User: I have a target, a poly(RC)-binding protein 3-like sequence from Deuterostomia, and a 74-residue minibinder.

Target: MQQTPFTPLGQTTPAFPGLDANPPASTHELAIPNDLIGCIIGRQGTKINEIRQMSGAQIKIANAMEGSSERQITITGTPANISLAQYLINARFRDVAAMWNDPSSMTTS

Starting binder: NLNGLSPRERERVLLRMFIERLADMLGRRAVAEYRRRGEPGSFEEQKREIKQQLRRNRRISRRMARKALRAAAQ

Predicted complex (target, then binder):
């Protein structure tokens, strides 16, 4: 665990003010049912790694908790990183939902 | 009009259009988040960053573009 000194000035500012065009990372949290977390991770982590690579976001999946039916996902990055990561996560859910709702080719979309 | 293009040329045009549209949408969302925080945000910079990410991952972006095209054809 790395701890850095924090100088509170009564407001949140980037650590390097000269880089205000791309401010430091922020965090977005969401909770995903345990049944669906595998869809986001993918086989051998392939899907979550694609999402990390495409978005540029740091994505952390909390450990399973006893008695909880959900896992917390933390997305860290610029708003652009988070926007893309969230889009990709939602797109993954749509892919899985489409597979669930389209069991055959006899039904036209 | 895409009908005069080879399949490979058509795919390149459609990918470019997809990247442009998606980056525009997600860039608007990113700038809106900056504004919610009371911070200045440049739409052009956010859109540029997203386009770069999509281009760096061309294989995945191509898959997403094909899926979007199929959905629009319905």
């Amino acid at each position: 665990m790395q701890q850095t000194p924090f100088t509170p000035l009564g407001q949140t500012t980037p650590a390097f003010p000269g880089l205000d065009a791309n401010p430091p990372a922020s965090t977005h949290e969401l909770a995903i049912p345990n049944d669906l977390i595998g869809c986001i991770i993918g086989r051998q982590g392939t899907k979550i790694n694609e999402i990390r690579q495409m978005s540029g976001a740091q994505i952390k999946i909390a450990n399973a908790m006893e008695g909880s039916s959900e896992r917390q996902i933390t997305i860290t990055g610029t708003p652009a990183n988070i926007s893309l990561a969230q889009y990709l996560i939602n797109a993954r859910f749509r892919d899985v939902a489409a597979m669930w709702n389209d069991p055959s080719s006899m039904t036209t979309s | 009009n895409l009908n005069g293009l080879s399949p490979r040329e058509r795919e390149r045009v459609l990918l470019r259009m997809f990247i442009e549209r998606l980056a525009d949408m997600l860039g608007r969302r990113a700038v809106a988040e900056y504004r919610r925080r009371g911070e200045p945000g440049s739409f052009e910079e956010q859109k540029r960053e997203i386009k770069q990410q999509l281009r760096r991952n061309r294989r995945i972006s191509r898959r997403m573009a094909r899926k979007a095209l199929r959905a629009a054809a319905q």

How does the binder sit?

Reply: Every structure and binding effect here comes from computation, with no experiment behind it. The binder's first helix lays Leu22, Met25 and Leu26 against target Tyr87, while Ala30, Glu33 and Tyr34 meet target Pro79. Its second helix rests on target Ala80, and its third reaches target Met54 and forms salt bridges with target Glu50 and Asp95. Each variant is compared with the reference, the best design so far.

User: Binder Glu45, in the second helix, has no steady target contact. Does the mutation E45T make the binder stickier?

Reply: No, it is predicted to be about equally sticky, so the reference stays. Thr45 makes no steady contact either, which probably explains the indifference, although binder Glu49 loses a hydrogen bond to target Asn81.

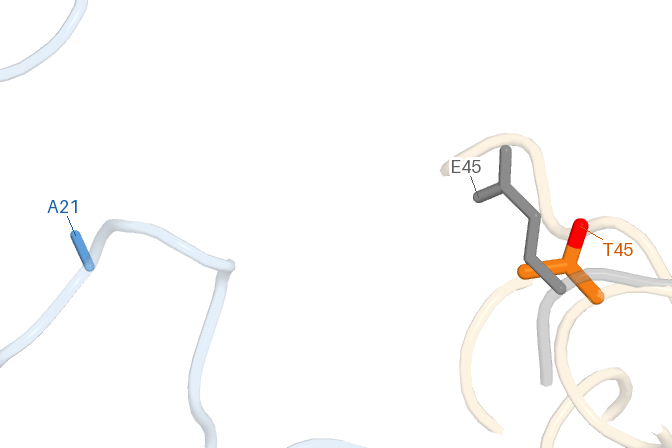
E45T near target Ala21, with the old side chain gray, the new one orange and target residues blue. Throughout, dashed lines are the polar contacts of just the one model drawn; the text goes by what most predictions agree on, which may be fewer bonds.

User: Binder Leu22 lies against target Tyr87, and binder Gln46, in the second helix, grazes target Ala80. What happens with L22F and Q46Y together?

Reply: Predicted binding deteriorates, and neither is kept. Phe22 meets target Leu84 and Tyr87, and Tyr46 meets target Pro79, but the pose shifts and binder Arg37 loses its hydrogen bond to target Ser26. The added bulk may displace the binder, though either mutation could be responsible.

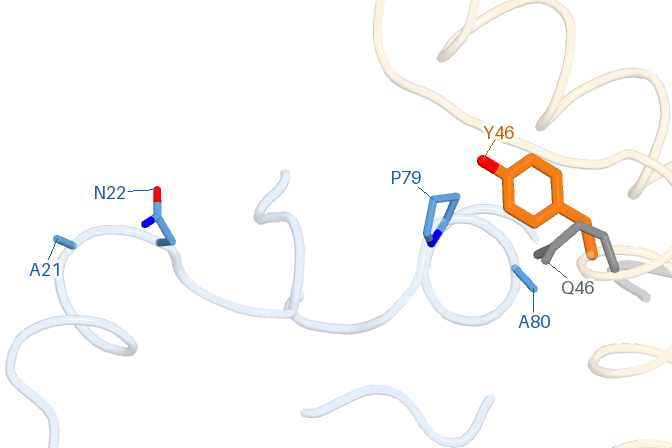
Q46Y with target Ala21, Asn22, Pro79 and Ala80.

User: Binder Tyr34 rests on target Pro79. Compared with the reference, does Y34W improve binding?

Reply: No, modelled binding declines, so Tyr34 stays. Tryptophan still meets Pro79, while binder Glu49 loses its bond to target Asn81. That bond also vanishes harmlessly with E45T, so an awkward fit of the larger ring seems likelier.

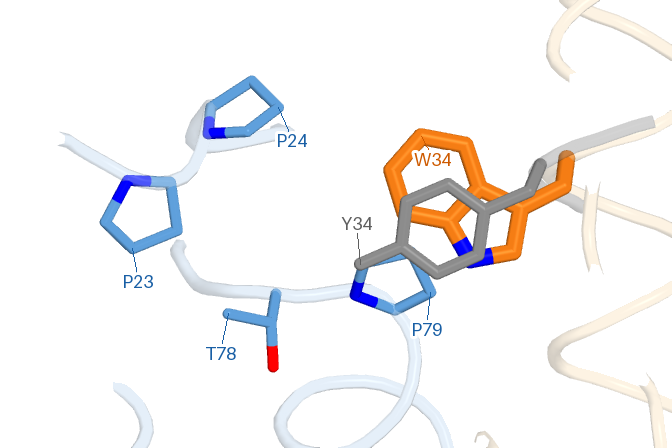
Y34W with target Pro23, Pro24, Thr78 and Pro79.

User: Binder Leu54, in the second helix, only brushes target Met54 and Leu84. Is binding better after L54M, or not?

Reply: Better, yes, in the prediction, and this variant becomes the reference. The binder's new methionine settles against the target's Met54. Its longer, flexible side chain plausibly reaches a nonpolar surface that branched leucine cannot cover well.

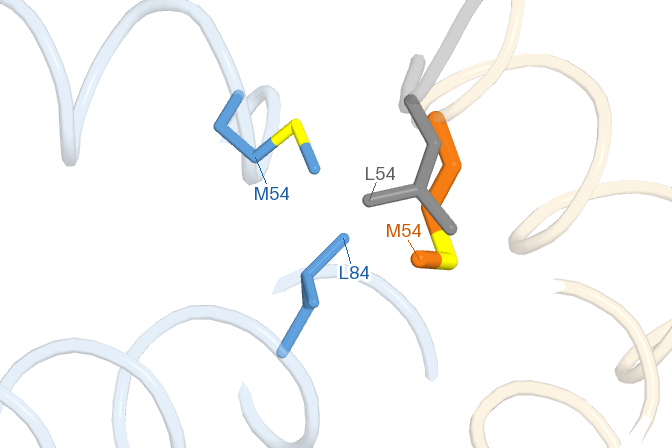
L54M with target Met54 and Leu84.

User: Back to binder Leu22, against target Tyr87. Would swapping the reference for a variant adding only L22F be an improvement?

Reply: No, it is a large predicted setback, and is dropped. Phe22 touches target Leu84 as well as Tyr87, and binder Ile50 and Gln53 also reach Leu84, while binder Glu33 leaves target Pro79. The contacts do not explain so large a loss, though the rigid ring may fit poorly.

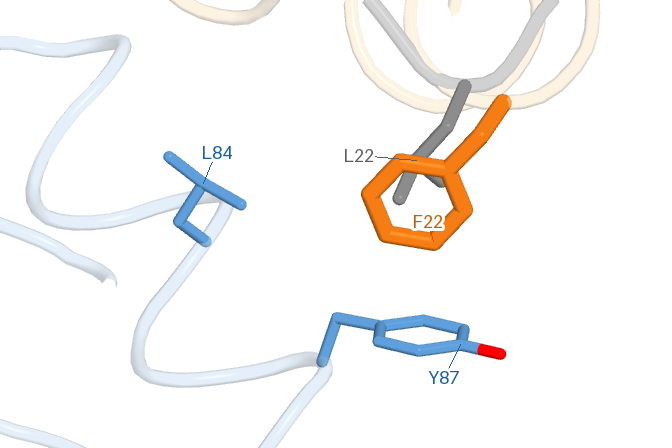
L22F with target Leu84 and Tyr87.

User: Tell me if L22K, at that same Tyr87 contact, compromises binding.

Reply: Yes, predicted binding is badly compromised, so Leu22 remains. Lysine still lies along target Tyr87, but brings a charge to a largely nonpolar patch. Taken with phenylalanine, this suggests that both shape and hydrophobicity matter here.

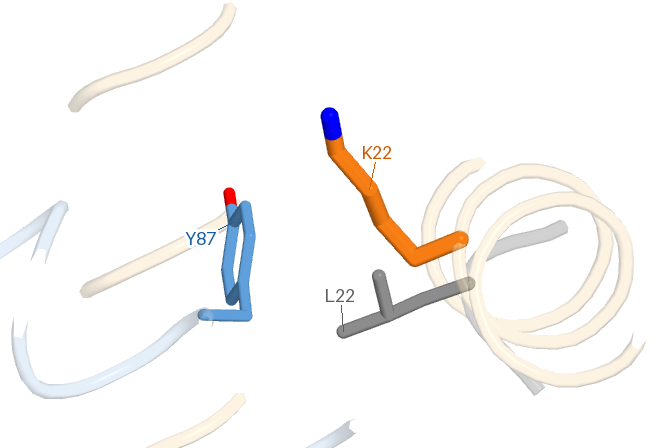
L22K with target Tyr87.

User: Binder Arg29, in the first helix, skims target Ser83. Does R29Y make the binder stickier?

Reply: No, it is expected to be less sticky, and Arg29 stays. Tyrosine has the same marginal contact with Ser83, so the contacts offer no clear reason.

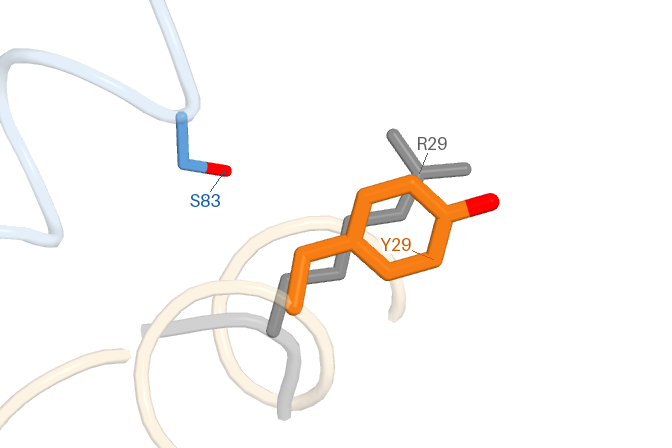
R29Y with target Ser83.

User: Binder Leu26 touches target Ser83, Leu84 and Tyr87, with a backbone hydrogen bond to Ser83. What happens with L26S?

Reply: Predicted binding deteriorates sharply, and the mutation is discarded. The model cannot place this variant reliably, so its contacts are unknown. Small, polar serine presumably leaves empty the space that leucine fills against the target helix.

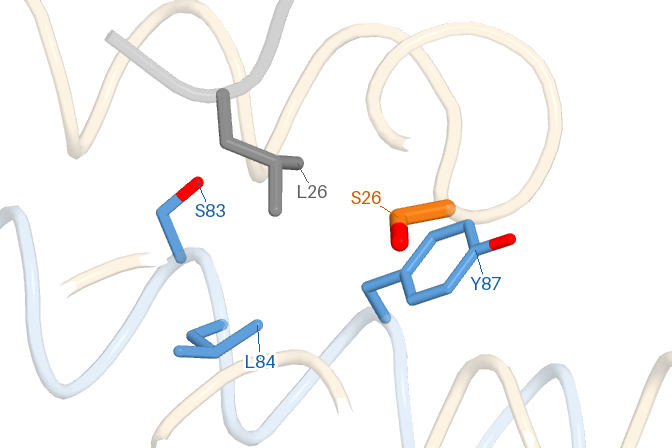
L26S laid onto the reference pose, with target Ser83, Leu84 and Tyr87.

User: Binder Gln46 just grazes target Ala80. Does the Q46V version bind better than the reference?

Reply: Yes, computed binding improves, giving a new reference. Val46 sits against target Pro79 and Ala80. Binder Ile50 and Gln53 gain contact with target Leu84, while binder Ala30 and Glu33 leave Pro79. A compact hydrophobic side chain probably suits this small nonpolar surface better than a long polar one.

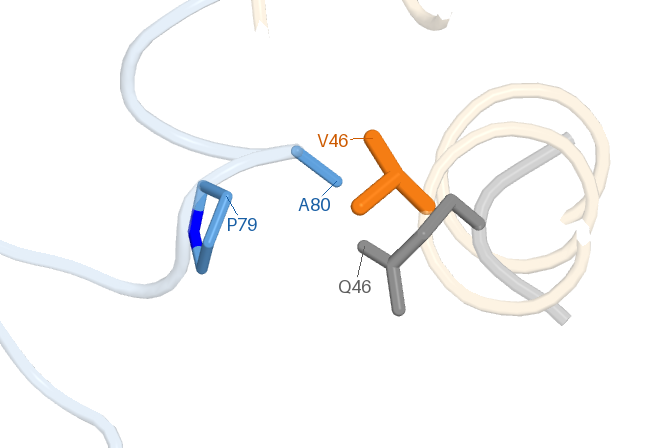
Q46V with target Pro79 and Ala80.

User: Binder Tyr34 now hydrogen-bonds to target Ser26 beside its Pro79 contact, and binder Ile50 touches target Ala80 and Leu84. Is binding better after Y34F with I50K?

Reply: No, it is predicted to be far worse, with no dependable pose, and both are dropped. Phenylalanine lacks the hydroxyl for the Ser26 bond, and lysine would put a charge against nonpolar residues. The charge looks more disruptive, but neither mutation is isolated.

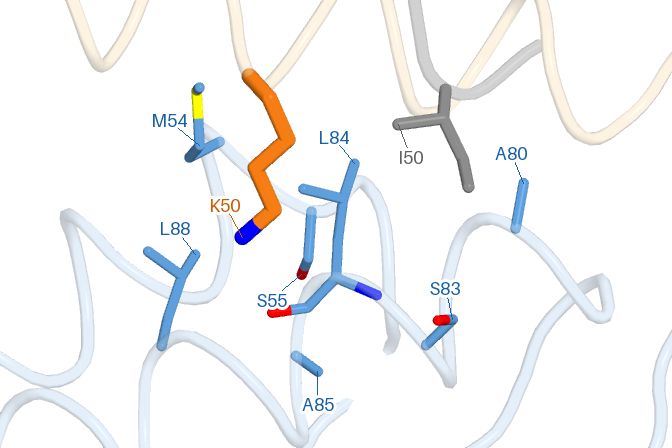
I50K laid onto the reference pose, with target residues including Ala80, Leu84 and Leu88.

User: Binder Gln53, in the second helix, leans on target Leu84. Would swapping in Q53H be an improvement?

Reply: No, it is a lateral change in the prediction, so the reference holds. His53 keeps the Leu84 contact, meets target Ser55 and hydrogen-bonds to target Asn81, while binder Ile60 leaves the target's Gln53. The new bond may merely replace one with water.

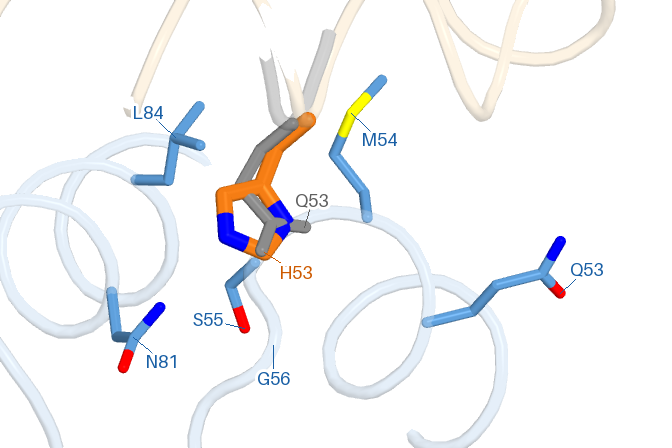
Q53H with target residues including Ser55, Asn81 and Leu84.

User: Binder Leu22 and Leu26 share target Tyr87, and Leu26 also meets target Leu84 and Ser83. Tell me if L22I with L26Y compromises binding.

Reply: Yes, modelled binding is severely compromised, and both leucines stay. Both new residues touch Tyr87 and the backbone bond to Ser83 survives, but the pose shifts. Tyr26 misses Leu84, and binder Met25 comes off Tyr87. The larger ring may pry the helices apart, though isoleucine could contribute.

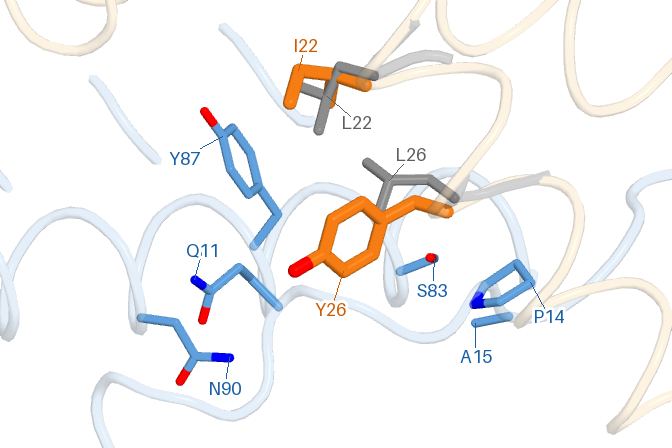
L26Y and L22I, with the old binder laid onto the new pose, near target Ser83, Tyr87 and Asn90.

User: Binder Glu49 touches target Thr78 and Ala80 and hydrogen-bonds to Thr78. Does E49V, paired with L26K at the Leu84 and Tyr87 contact, make the binder stickier?

Reply: No, far less sticky by prediction, so neither is kept. No trustworthy pose emerges. Lysine would bring charge into a hydrophobic contact, and valine cannot make glutamate's hydrogen bond. The serine result makes position 26 the stronger suspect, without clearing Val49.

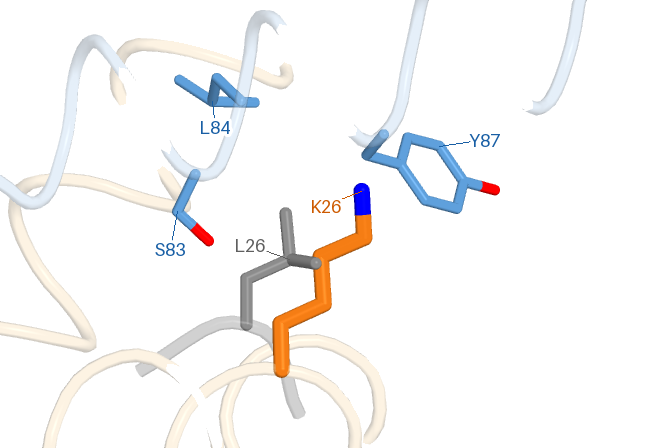
L26K laid onto the reference pose, with target Ser83, Leu84 and Tyr87.

User: Returning to binder Gln53, against target Leu84, what happens with Q53N?

Reply: Predicted binding stays level, and the reference is unchanged. The shorter asparagine gives up Leu84 and hydrogen-bonds to the backbone of target Ser55, while binder Glu49 regains its bond to target Asn81. These gains and losses seem to cancel.

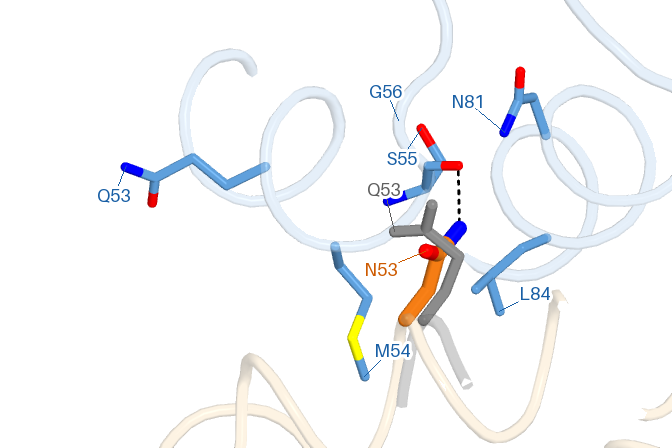
Q53N with target residues including Ser55, Asn81 and Leu84.

User: Binder Gly41, in a loop, has no steady contact, and binder Gln53 still leans on target Leu84. Compared with the reference, does G41L with Q53L improve binding?

Reply: Yes, predicted binding improves, and the pair enters the reference. Leu41 reaches target Pro79, and Leu53 lies against target Ser55 and Leu84, although binder Ile50 loses Leu84. Covering more surface with nonpolar side chains is a plausible reason, but the credit cannot be divided.

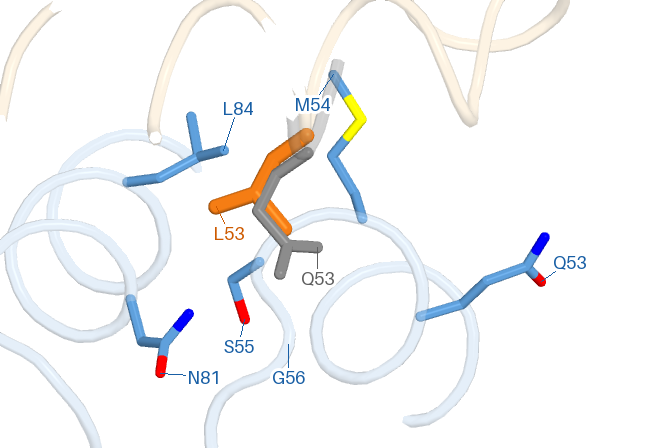
Q53L with target residues including Met54, Ser55 and Leu84.

User: Binder Tyr34 and Leu41 both touch target Pro79, and Tyr34 bonds to target Ser26. Is binding better after Y34Q with L41V?

Reply: Not better; it is computed to be about unchanged, so the reference stands. Gln34 keeps Pro79 but loses the Ser26 bond, and Val41 only brushes Pro79. Possibly in compensation, binder Ala30 returns to Pro79 and binder Arg37 hydrogen-bonds to the backbone of target Thr27.

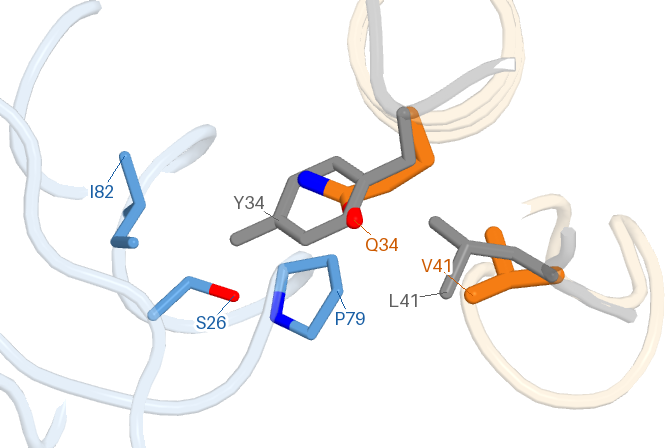
Y34Q and L41V with target Ser26, Pro79 and Ile82.

User: Binder Leu26 meets target Ser83, Leu84 and Tyr87. Binder Arg63, in the third helix, forms a salt bridge with target Glu50 near the like-charged target Lys47. Would swapping in L26P with R63I be an improvement?

Reply: No, it is a major predicted setback with no reliable placement, and both are dropped. Proline tends to disrupt helices and would remove much of leucine's packing. Isoleucine would ease the repulsion but forfeit the salt bridge, and its separate effect is unknown.

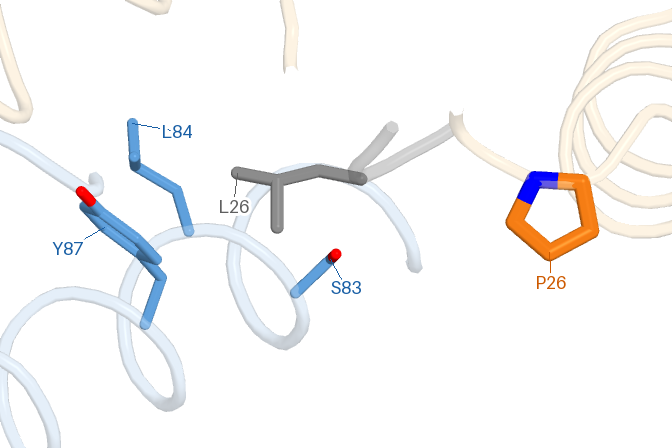
L26P laid onto the reference pose, with target Ser83, Leu84 and Tyr87.

User: Binder Glu33 skims target His28, and binder Tyr34 meets target Ser26 and Pro79. Tell me if E33D with Y34L compromises binding.

Reply: Yes, predicted binding is compromised, so neither carries forward. Asp33 has no steady contact, and Leu34 keeps Pro79 without the Ser26 bond. Binder Leu26 and Lys67 also lose some contact with target Ser83 and Asp95, respectively. The Gln34 variant tolerates losing the Ser26 bond, so that alone is an unlikely explanation.

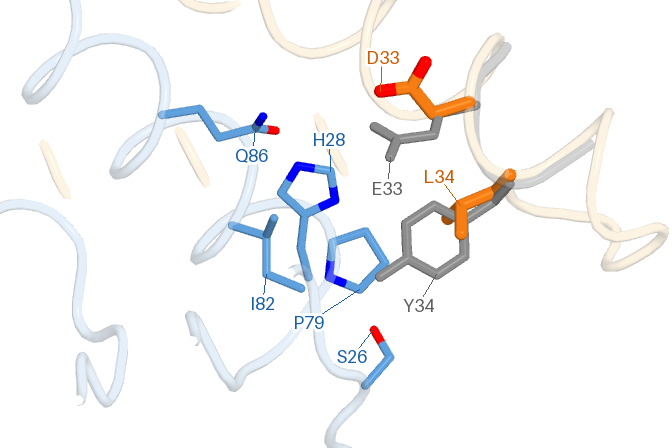
Y34L and E33D with target residues including Ser26, His28 and Pro79.

User: Binder Val46 rests on target Ala80. Does V46Q make the binder stickier?

Reply: No, it is predicted to be much less sticky, with no credible pose, and Val46 stays. This supports a compact nonpolar residue here. Earlier designs hold a pose with glutamine, so its cost seems to depend on the other mutations.

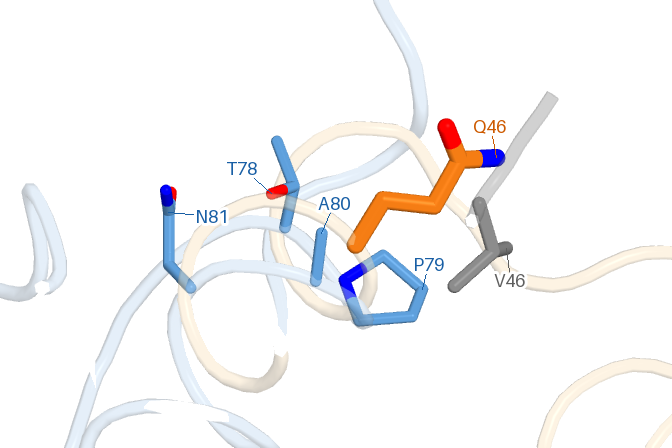
V46Q laid onto the reference pose, with target Thr78, Pro79, Ala80 and Asn81.

User: Which design is best overall?

Reply: The one carrying G41L, Q46V, Q53L and L54M. It is predicted to bind far better than the start, with a confidently modelled interface.

Final binder: NLNGLSPRERERVLLRMFIERLADMLGRRAVAEYRRRGEPLSFEEVKREIKQLMRRNRRISRRMARKALRAAAQ

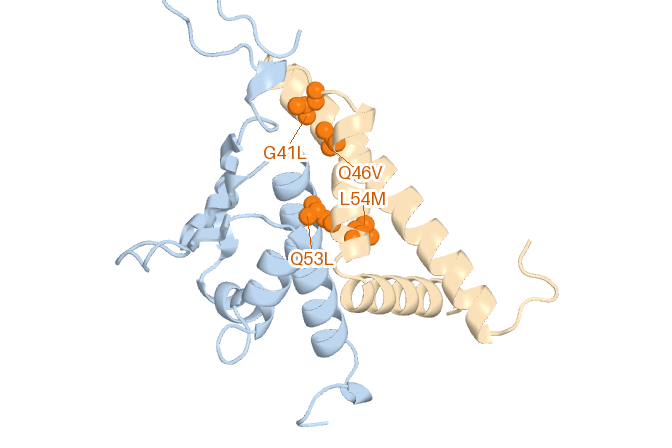
The whole final complex, with the target pale blue, the binder pale orange and side chains that differ from the start as orange spheres.

User: So what does this target want from a binder?

Reply: The predictions favor well-fitted nonpolar side chains along the target surface from Pro79 to Leu88 and at target Met54. Binder Leu22 and Leu26, alongside Met25, cover target Tyr87, and every variant replacing either leucine fares worse. Small Val46 suits target Ala80, next to binder Ile50, and flexible methionine at binder position 54 suits target Met54. Leucines at binder positions 41 and 53 help as a pair, whereas histidine or asparagine at 53 gains nothing.

Binder Tyr34 links target Pro79 and Ser26, though glutamine is tolerated there alongside Val41. Binder Glu49 bonds to target Thr78, and binder Arg63 and Lys67 pair with target Glu50 and Asp95, but their individual worth is untested.

The predictions disfavor charge or an aromatic ring at binder position 22, serine at 26, tyrosine at 29, tryptophan at 34 and glutamine at 46. Paired mutations also caution against lysine at 26 or 50, and tyrosine or proline at 26.